# A nanobody against 2-C-methyl-D-erythritol 2,4-cyclodiphosphate synthase

## The starting interface

The starting design was a 122-residue nanobody modelled against a helix and neighboring loops of land-plant 2-C-methyl-D-erythritol 2,4-cyclodiphosphate synthase. All structures and outcomes here are computational predictions, not measurements.

Target sequence: MASSSSLFLSSPPIAPKSTRIPPPLSLTLASAFSNSLRLHPRRSLTAAAALQAEKQDSVKLEPVHSPPPPSLPFRVGHGFDLHRLEPGLPLIIGGIAIPHDRGCEAHSDGDVLLHCVVDAILGALGLPDIGQIFPDSDPKWKGAASSVFVREAVKLMHEAGYELGNLDATLILQRPKLSPHKEAIRSNLCDLLGAHPSVVNLKAKTHEKVDSLGENRSIAAHTVVLLIRK

Starting nanobody: EVQLQASGGGLVQAGGSLRLSCAASGSISSSSAVAWYRQSPGKERELVAKSIFEETDYADSVKGRFTISNDAAKNTVDLQMNSLKPEDTAVYYCNANVYSFGGGLVTVSNVWGQGTQVTVSS

Predicted complex (target, then binder):
Amino acid sequence: MASSSSLFLSSPPIAPKSTRIPPPLSLTLASAFSNSLRLHPRRSLTAAAALQAEKQDSVKLEPVHSPPPPSLPFRVGHGFDLHRLEPGLPLIIGGIAIPHDRGCEAHSDGDVLLHCVVDAILGALGLPDIGQIFPDSDPKWKGAASSVFVREAVKLMHEAGYELGNLDATLILQRPKLSPHKEAIRSNLCDLLGAHPSVVNLKAKTHEKVDSLGENRSIAAHTVVLLIRK
Amino acid sequence: EVQLQASGGGLVQAGGSLRLSCAASGSISSSSAVAWYRQSPGKERELVAKSIFEETDYADSVKGRFTISNDAAKNTVDLQMNSLKPEDTAVYYCNANVYSFGGGLVTVSNVWGQGTQVTVSS
Repeated sequence: MASSSSLFLSSPPIAPKSTRIPPPLSLTLASAFSNSLRLHPRRSLTAAAALQAEKQDSVKLEPVHSPPPPSLPFRVGHGFDLHRLEPGLPLIIGGIAIPHDRGCEAHSDGDVLLHCVVDAILGALGLPDIGQIFPDSDPKWKGAASSVFVREAVKLMHEAGYELGNLDATLILQRPKLSPHKEAIRSNLCDLLGAHPSVVNLKAKTHEKVDSLGENRSIAAHTVVLLIRK
Repeated sequence: EVQLQASGGGLVQAGGSLRLSCAASGSISSSSAVAWYRQSPGKERELVAKSIFEETDYADSVKGRFTISNDAAKNTVDLQMNSLKPEDTAVYYCNANVYSFGGGLVTVSNVWGQGTQVTVSS
């Protein structure tokens, strides 16, 4: 027999639970009320390959609560993100590099606006936040631009049966002035969202020298999004 | 219930080639992000290749020899491994986020699935 890989040998080192499962599926860790697995309208297709997967020793990030409500014709999401500004780092906002003597320290490119947009869309879909779905500890996401997370959120939105209704975002930073860059930022955000310019609004404000935002030591963003059922 | 399955491993001589496949219940070939990892005995699992949307990236030790690609006909994401070396001997795993939809709610699981053994003889 030429191939030994069919020997169940994928099994001896199979214990990916080398990461081991510290907790059983308890109320604190067993989050996926299994009803979420019963809401699969796309079950008409059957995959040819049957999979024999070992359970991951990871914590599931699913809510435990009453039966889900009916599908809503509209859903609202809100995102907030704040990052420290550090000298010598690049400043990237909405996928646009902004000339400045400091930028965001972060595992990713530190794009506070795109992270905030992702969180708003994820929140509208009932998903955990960006850091829980795309954790820093996962090497798969290392080096990924924040635009990748926006593309994923948009893909998930469409697959859940929703389209973007409108989005309103506010950036809060003391410096630099964003007026020369706002249209480029807004245009890139429209491209990433696949959205007409009439439904994407971007505002920029200072913080009047109050706290870390007003002292040019941090930058923040808020985003509200309305999703519309297809 | 959702699982990933890596397959296509085997025994091959140094300099040879293998093609690994990653499949899931549902469509894996349309997944936005799939990664291949490997683990040799006594070593930590390491990232080998990833495909995120249209962009691919590889570990330095495999660049130019390995290629990740979609196979729409088989509904798989494949890893073509050429010019194999004995140090490529490992159990290979695929990993992706898998989403479930219903009622406007989405759930997510990061799924590994079973691995496939690749053995490269000198």

Numbering runs sequentially along each chain, without an antibody scheme. Binder S32 (CDR1), F53 (CDR2), and Y99 and F101 (CDR3) lined the target helix from V148 to A160. Binder A33, K50 and N95, with nearby framework residues, met the target loop from D138 to K142, while binder V106 and V108 rested on target L127. Each round applied swaps to the working design, the best found so far.

## The helix face and CDR3

Round 1 tried S32R + F101M. S32 had hydrogen-bonded to target E152 and leaned on K155, while F101 had covered target L156, E159 and A160. Predicted affinity fell sharply, and no reliable pose emerged. Arginine may have crowded the serine's site, or methionine may have poorly replaced a flat ring.

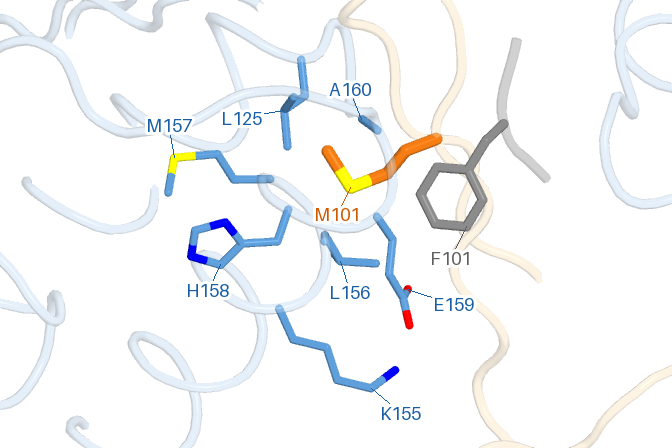
F101M near target L156, E159 and A160, with the old side chain gray, the new one orange and target residues blue. Only one of the repeated predictions is pictured each time, with dashes for its possible hydrogen bonds; the text counts only contacts that most of the models share.

Round 2 combined V106L + N110Y in CDR3. V106 had contacted target L125 and L127, with a backbone hydrogen bond to the former; N110 had grazed target D138 and K140. The pair was predicted to be tolerated, without gain. In an altered pose, L106 kept only target L127, while Y110 met target P135 and hydrogen-bonded to D138, perhaps offsetting the loss.

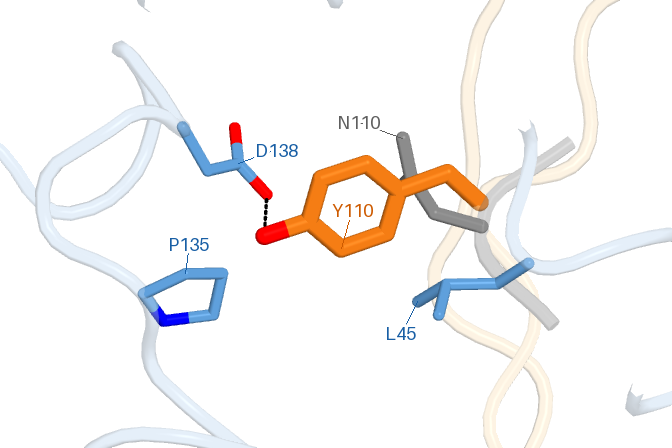
N110Y beside target P135 and D138.

In round 3, G103R + G104R replaced CDR3 glycines that had skimmed the target around P69–S71 and, for G104, R75, L125 and Y162. Predicted affinity stayed about level. The pose shifted, with R103 against target P63 and R104 hydrogen-bonded to the target's G126 backbone, so this edge apparently could accommodate long side chains.

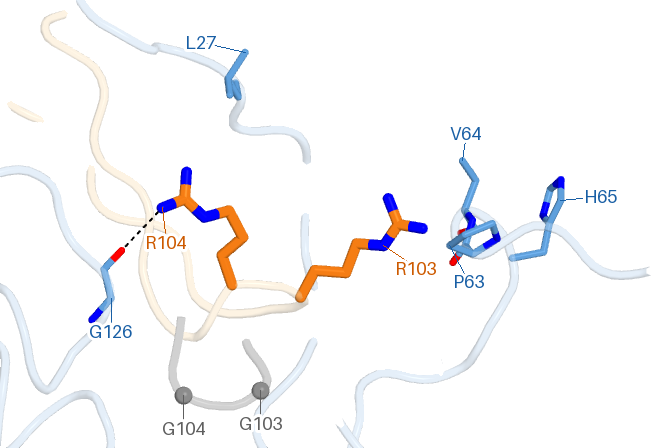
G103R + G104R near target P63 and G126.

Round 4 applied S32W + F53L + Y99V. All three original residues had touched target E152, S32 and Y99 through hydrogen bonds; F53 had also lain against target V148 and R151, and Y99 against L156. The swaps were predicted to destabilize the complex severely, leaving no dependable pose. Losing both hydroxyls around the glutamate is one plausible cause.

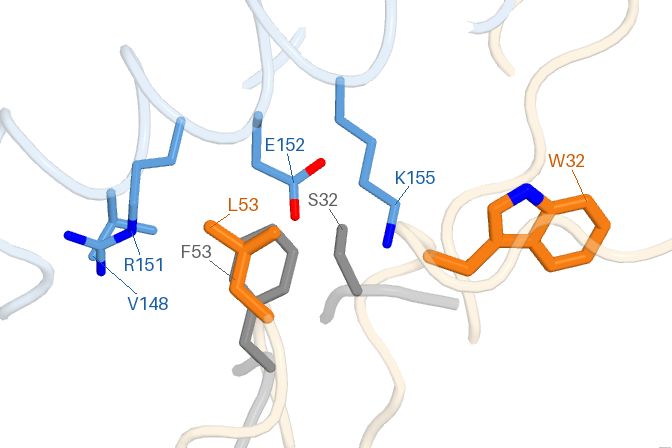
F53L and S32W with target V148, R151, E152 and K155.

## The lysine loop and its surroundings

Round 5 introduced N97D + V108A + N110D in CDR3. N97 had hydrogen-bonded to the backbone of target I133, V108 had touched target L127, and N110 had brushed the D138–K140 stretch. Predicted affinity increased, and this became the working design. In the new pose, D97 formed a salt bridge with target K140 and a hydrogen bond with W141, despite the like charge of D138 nearby. A108 had no lasting contact, and D110 just reached target R42. Pairing with the lysine may explain the gain, although no swap was tested alone.

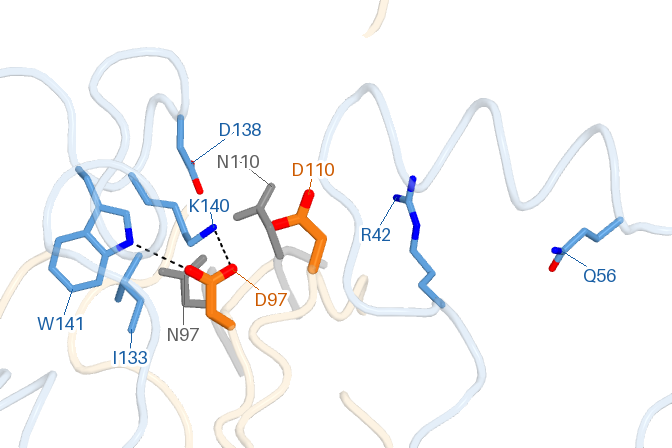
N97D and N110D among target R42, D138, K140 and W141.

Round 6 made S32T + Y99L + G104E. S32 had hydrogen-bonded to target E152 and K155, Y99 had engaged target E152 and L156, and G104 had lightly touched target L125 and G126. Predicted affinity was much lower, with no credible pose. Leucine cannot reproduce tyrosine's hydrogen bond, which may have mattered, as might threonine's branching or the added charge.

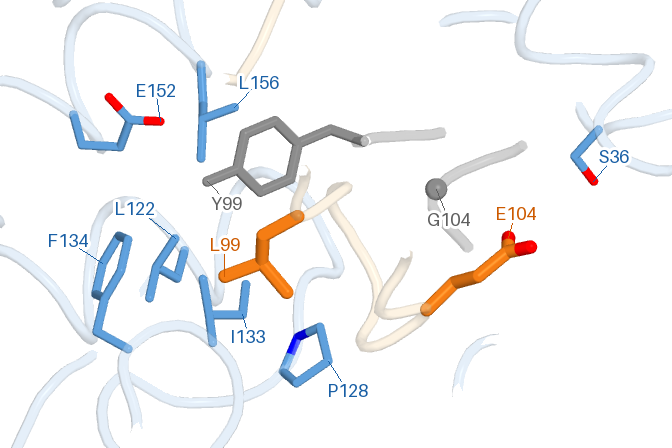
Y99L and G104E, with target residues including F134, E152 and L156.

For round 7, the swaps were A35S + G103T + D110E. A35 had sat against target K140, whereas G103 had only grazed target P68 and P69, and D110 target R42. The set was predicted to be highly damaging, and its placement was uncertain. Such modest contacts do not explain so large a loss.

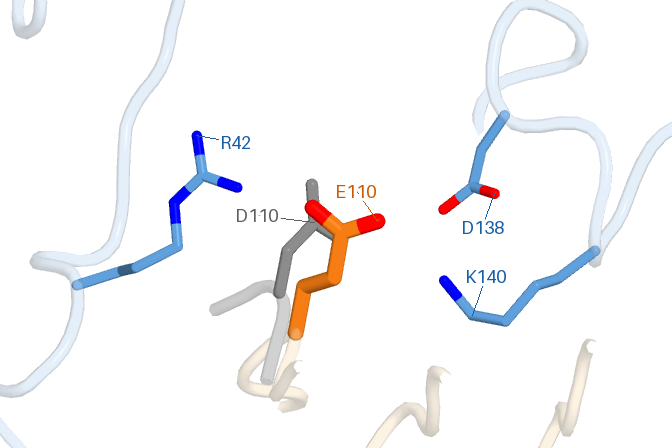
D110E near target R42, D138 and K140.

## The CDR1 and CDR3 margins

Round 8 paired I28T + G103R. I28, in CDR1, had lacked a stable target contact, and G103 had skimmed target P68 and P69. The pair was predicted to be advantageous and was carried forward. R103 now lay against target P68, while T28 stayed off the interface. The pose also moved, and D110 gained a salt bridge to target K140. The benefit may have been indirect and cannot be assigned to arginine, which had brought no gain alongside G104R.

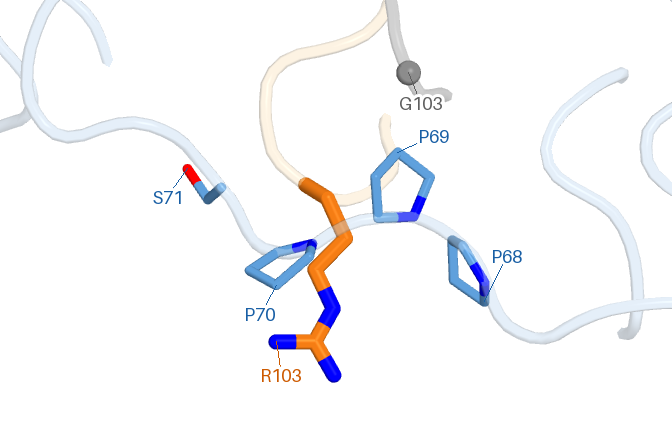
G103R beside target P68, P69, P70 and S71.

## CDR2 and the center of the site

Round 9 tested S30D + K50L + V98L. The backbone of S30 had hydrogen-bonded to target K155; K50 had lain along target K140 and bonded to the backbone of P139 and K142; V98 had no regular target partner. Predicted affinity dropped steeply, and no pose could be trusted. Leucine lacks lysine's ability to donate hydrogen bonds to backbone carbonyls, a likely contributor.

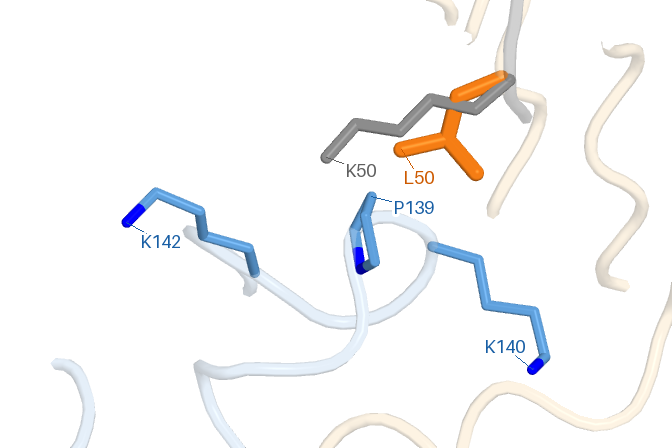
K50L against target P139, K140 and K142.

F53L + G104M followed in round 10. F53 had spanned target V148, R151 and E152, while G104 had made glancing contacts including target L125 and Y162. A large decrease in affinity was predicted. In a changed pose, L53 retained target V148 and R151 but lost E152, and M104 met target V64. Leucine may have covered the helix less well, though methionine could equally have been responsible.

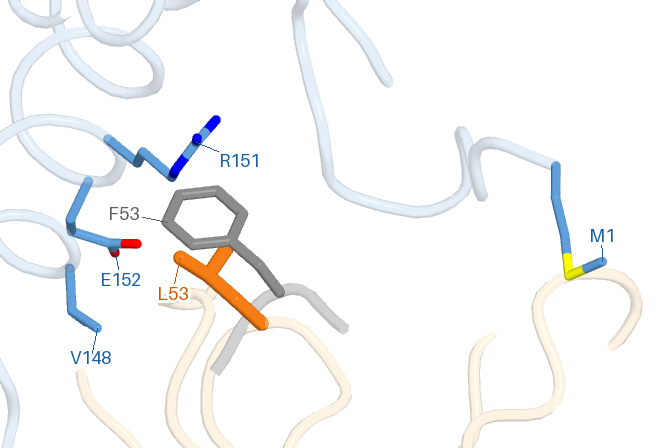
F53L with target V148, R151 and E152.

Round 11 joined F53V + D97S, altering the ring on the target helix and the aspartate that engaged target K140 and W141. This was predicted to destabilize the complex greatly, and no convincing pose remained. Valine offers less surface and serine cannot form a salt bridge, so either could account for the loss.

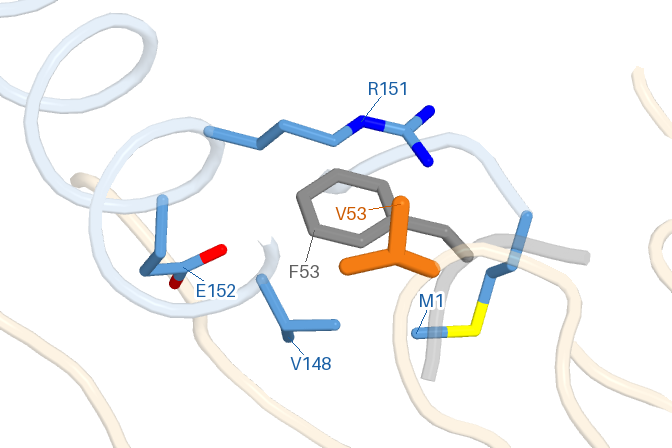
F53V near target V148, R151 and E152.

Round 12 examined A33Y + Y99N. A33 had nestled against target K140 and W141, and Y99 had linked target E152 and L156. Predicted affinity was far lower, without a reliable pose. Tyrosine may have overfilled the alanine's space, while asparagine, although polar, probably lacked the reach and packing surface of Y99.

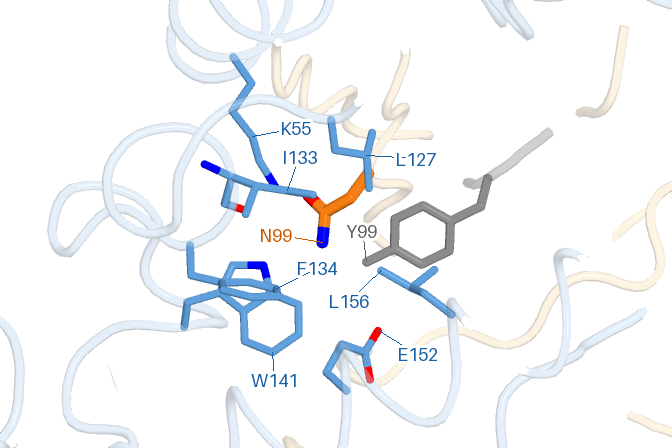
Y99N among target F134, W141, E152 and L156.

## The periphery

Round 13 brought G104Q + V111I to CDR3. G104 had brushed the target near L125 and Y162, and V111 had made no persistent contact. The predicted effect was strongly damaging. The pose changed, and neither new residue held a target contact. The contacts leave this unexplained, though altered loop shape is possible.

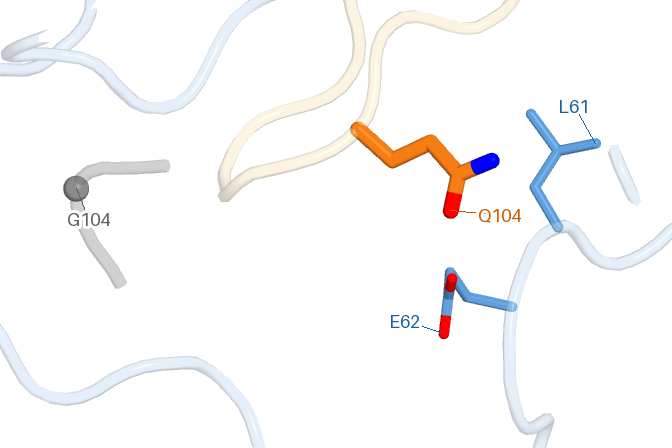
G104Q with target L61 and E62.

In round 14, the swaps were S100M + R103Q + D110T. S100 had been free of steady contacts, R103 had rested on target P68, and D110 had paired with target K140 close to D138. Predicted affinity was essentially unchanged, and the working design stayed. In a different pose, M100 grazed target L61, Q103 target H65 and P69, and T110 target D138 and K140. Losing the salt bridge may have been balanced by relief of repulsion from D138.

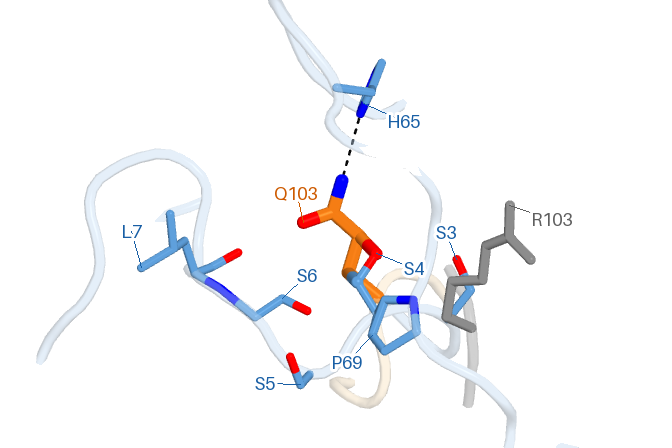
R103Q near target H65 and P69.

Round 15 applied T28I + S29Y in CDR1. T28 had stood clear of the target, while S29 had hydrogen-bonded to target E159. Predicted affinity decreased greatly, with no trustworthy pose. Because earlier designs had accommodated I28, the bulky tyrosine is the likelier cause, although it was not isolated.

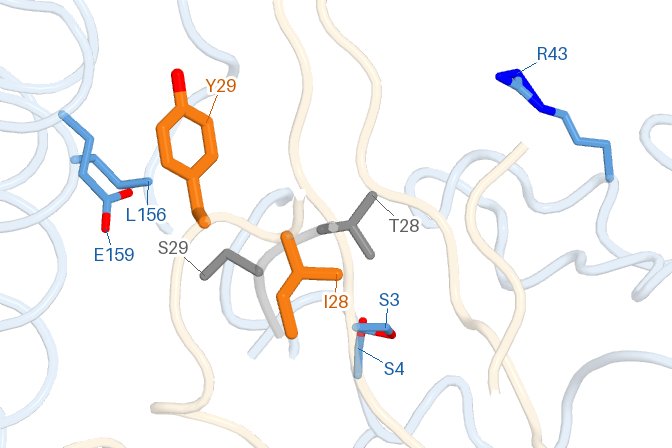
S29Y and T28I, with target residues including L156 and E159.

## What the predictions favor

The best design came from round 8 and carried I28T + N97D + G103R + V108A + N110D. Its interface was modelled with confidence, and its predicted affinity was far higher than the start's.

Final nanobody: EVQLQASGGGLVQAGGSLRLSCAASGSTSSSSAVAWYRQSPGKERELVAKSIFEETDYADSVKGRFTISNDAAKNTVDLQMNSLKPEDTAVYYCNADVYSFGRGLVTASDVWGQGTQVTVSS

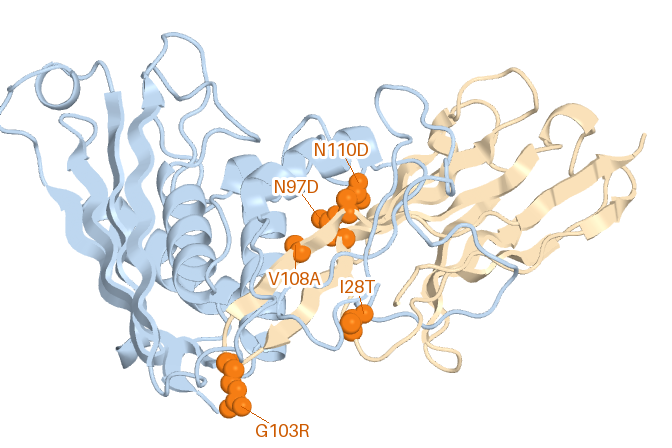
The final complex, with the target pale blue, the binder pale orange and side chains differing from the start as orange spheres.

Along the target helix, the predictions favor small hydroxyl side chains at binder S29 and S32, facing target E159, E152 and K155. They also favor aromatic rings at binder F53, Y99 and F101, with the tyrosine bonding to target E152 and binder E54 pairing with target R151. At the target's K140–W141 loop, they favor a small binder A33, a hydrogen-bond donor at K50, and polar N95 and acidic D97 around the target lysine. Binder V106 supplies nonpolar contact with target L125 and L127.

Binder positions 103 and 110 appear more flexible in their requirements. Glycine remains the cautious choice at binder position 104, where only the arginine-containing variant was predicted to be tolerated. Because swaps always came in groups, these preferences are inferences, but the predictions argue against enlarging the small CDR1 residues, shrinking the aromatics, or removing polar partners of the target's lysine loop at binder positions 50 and 97.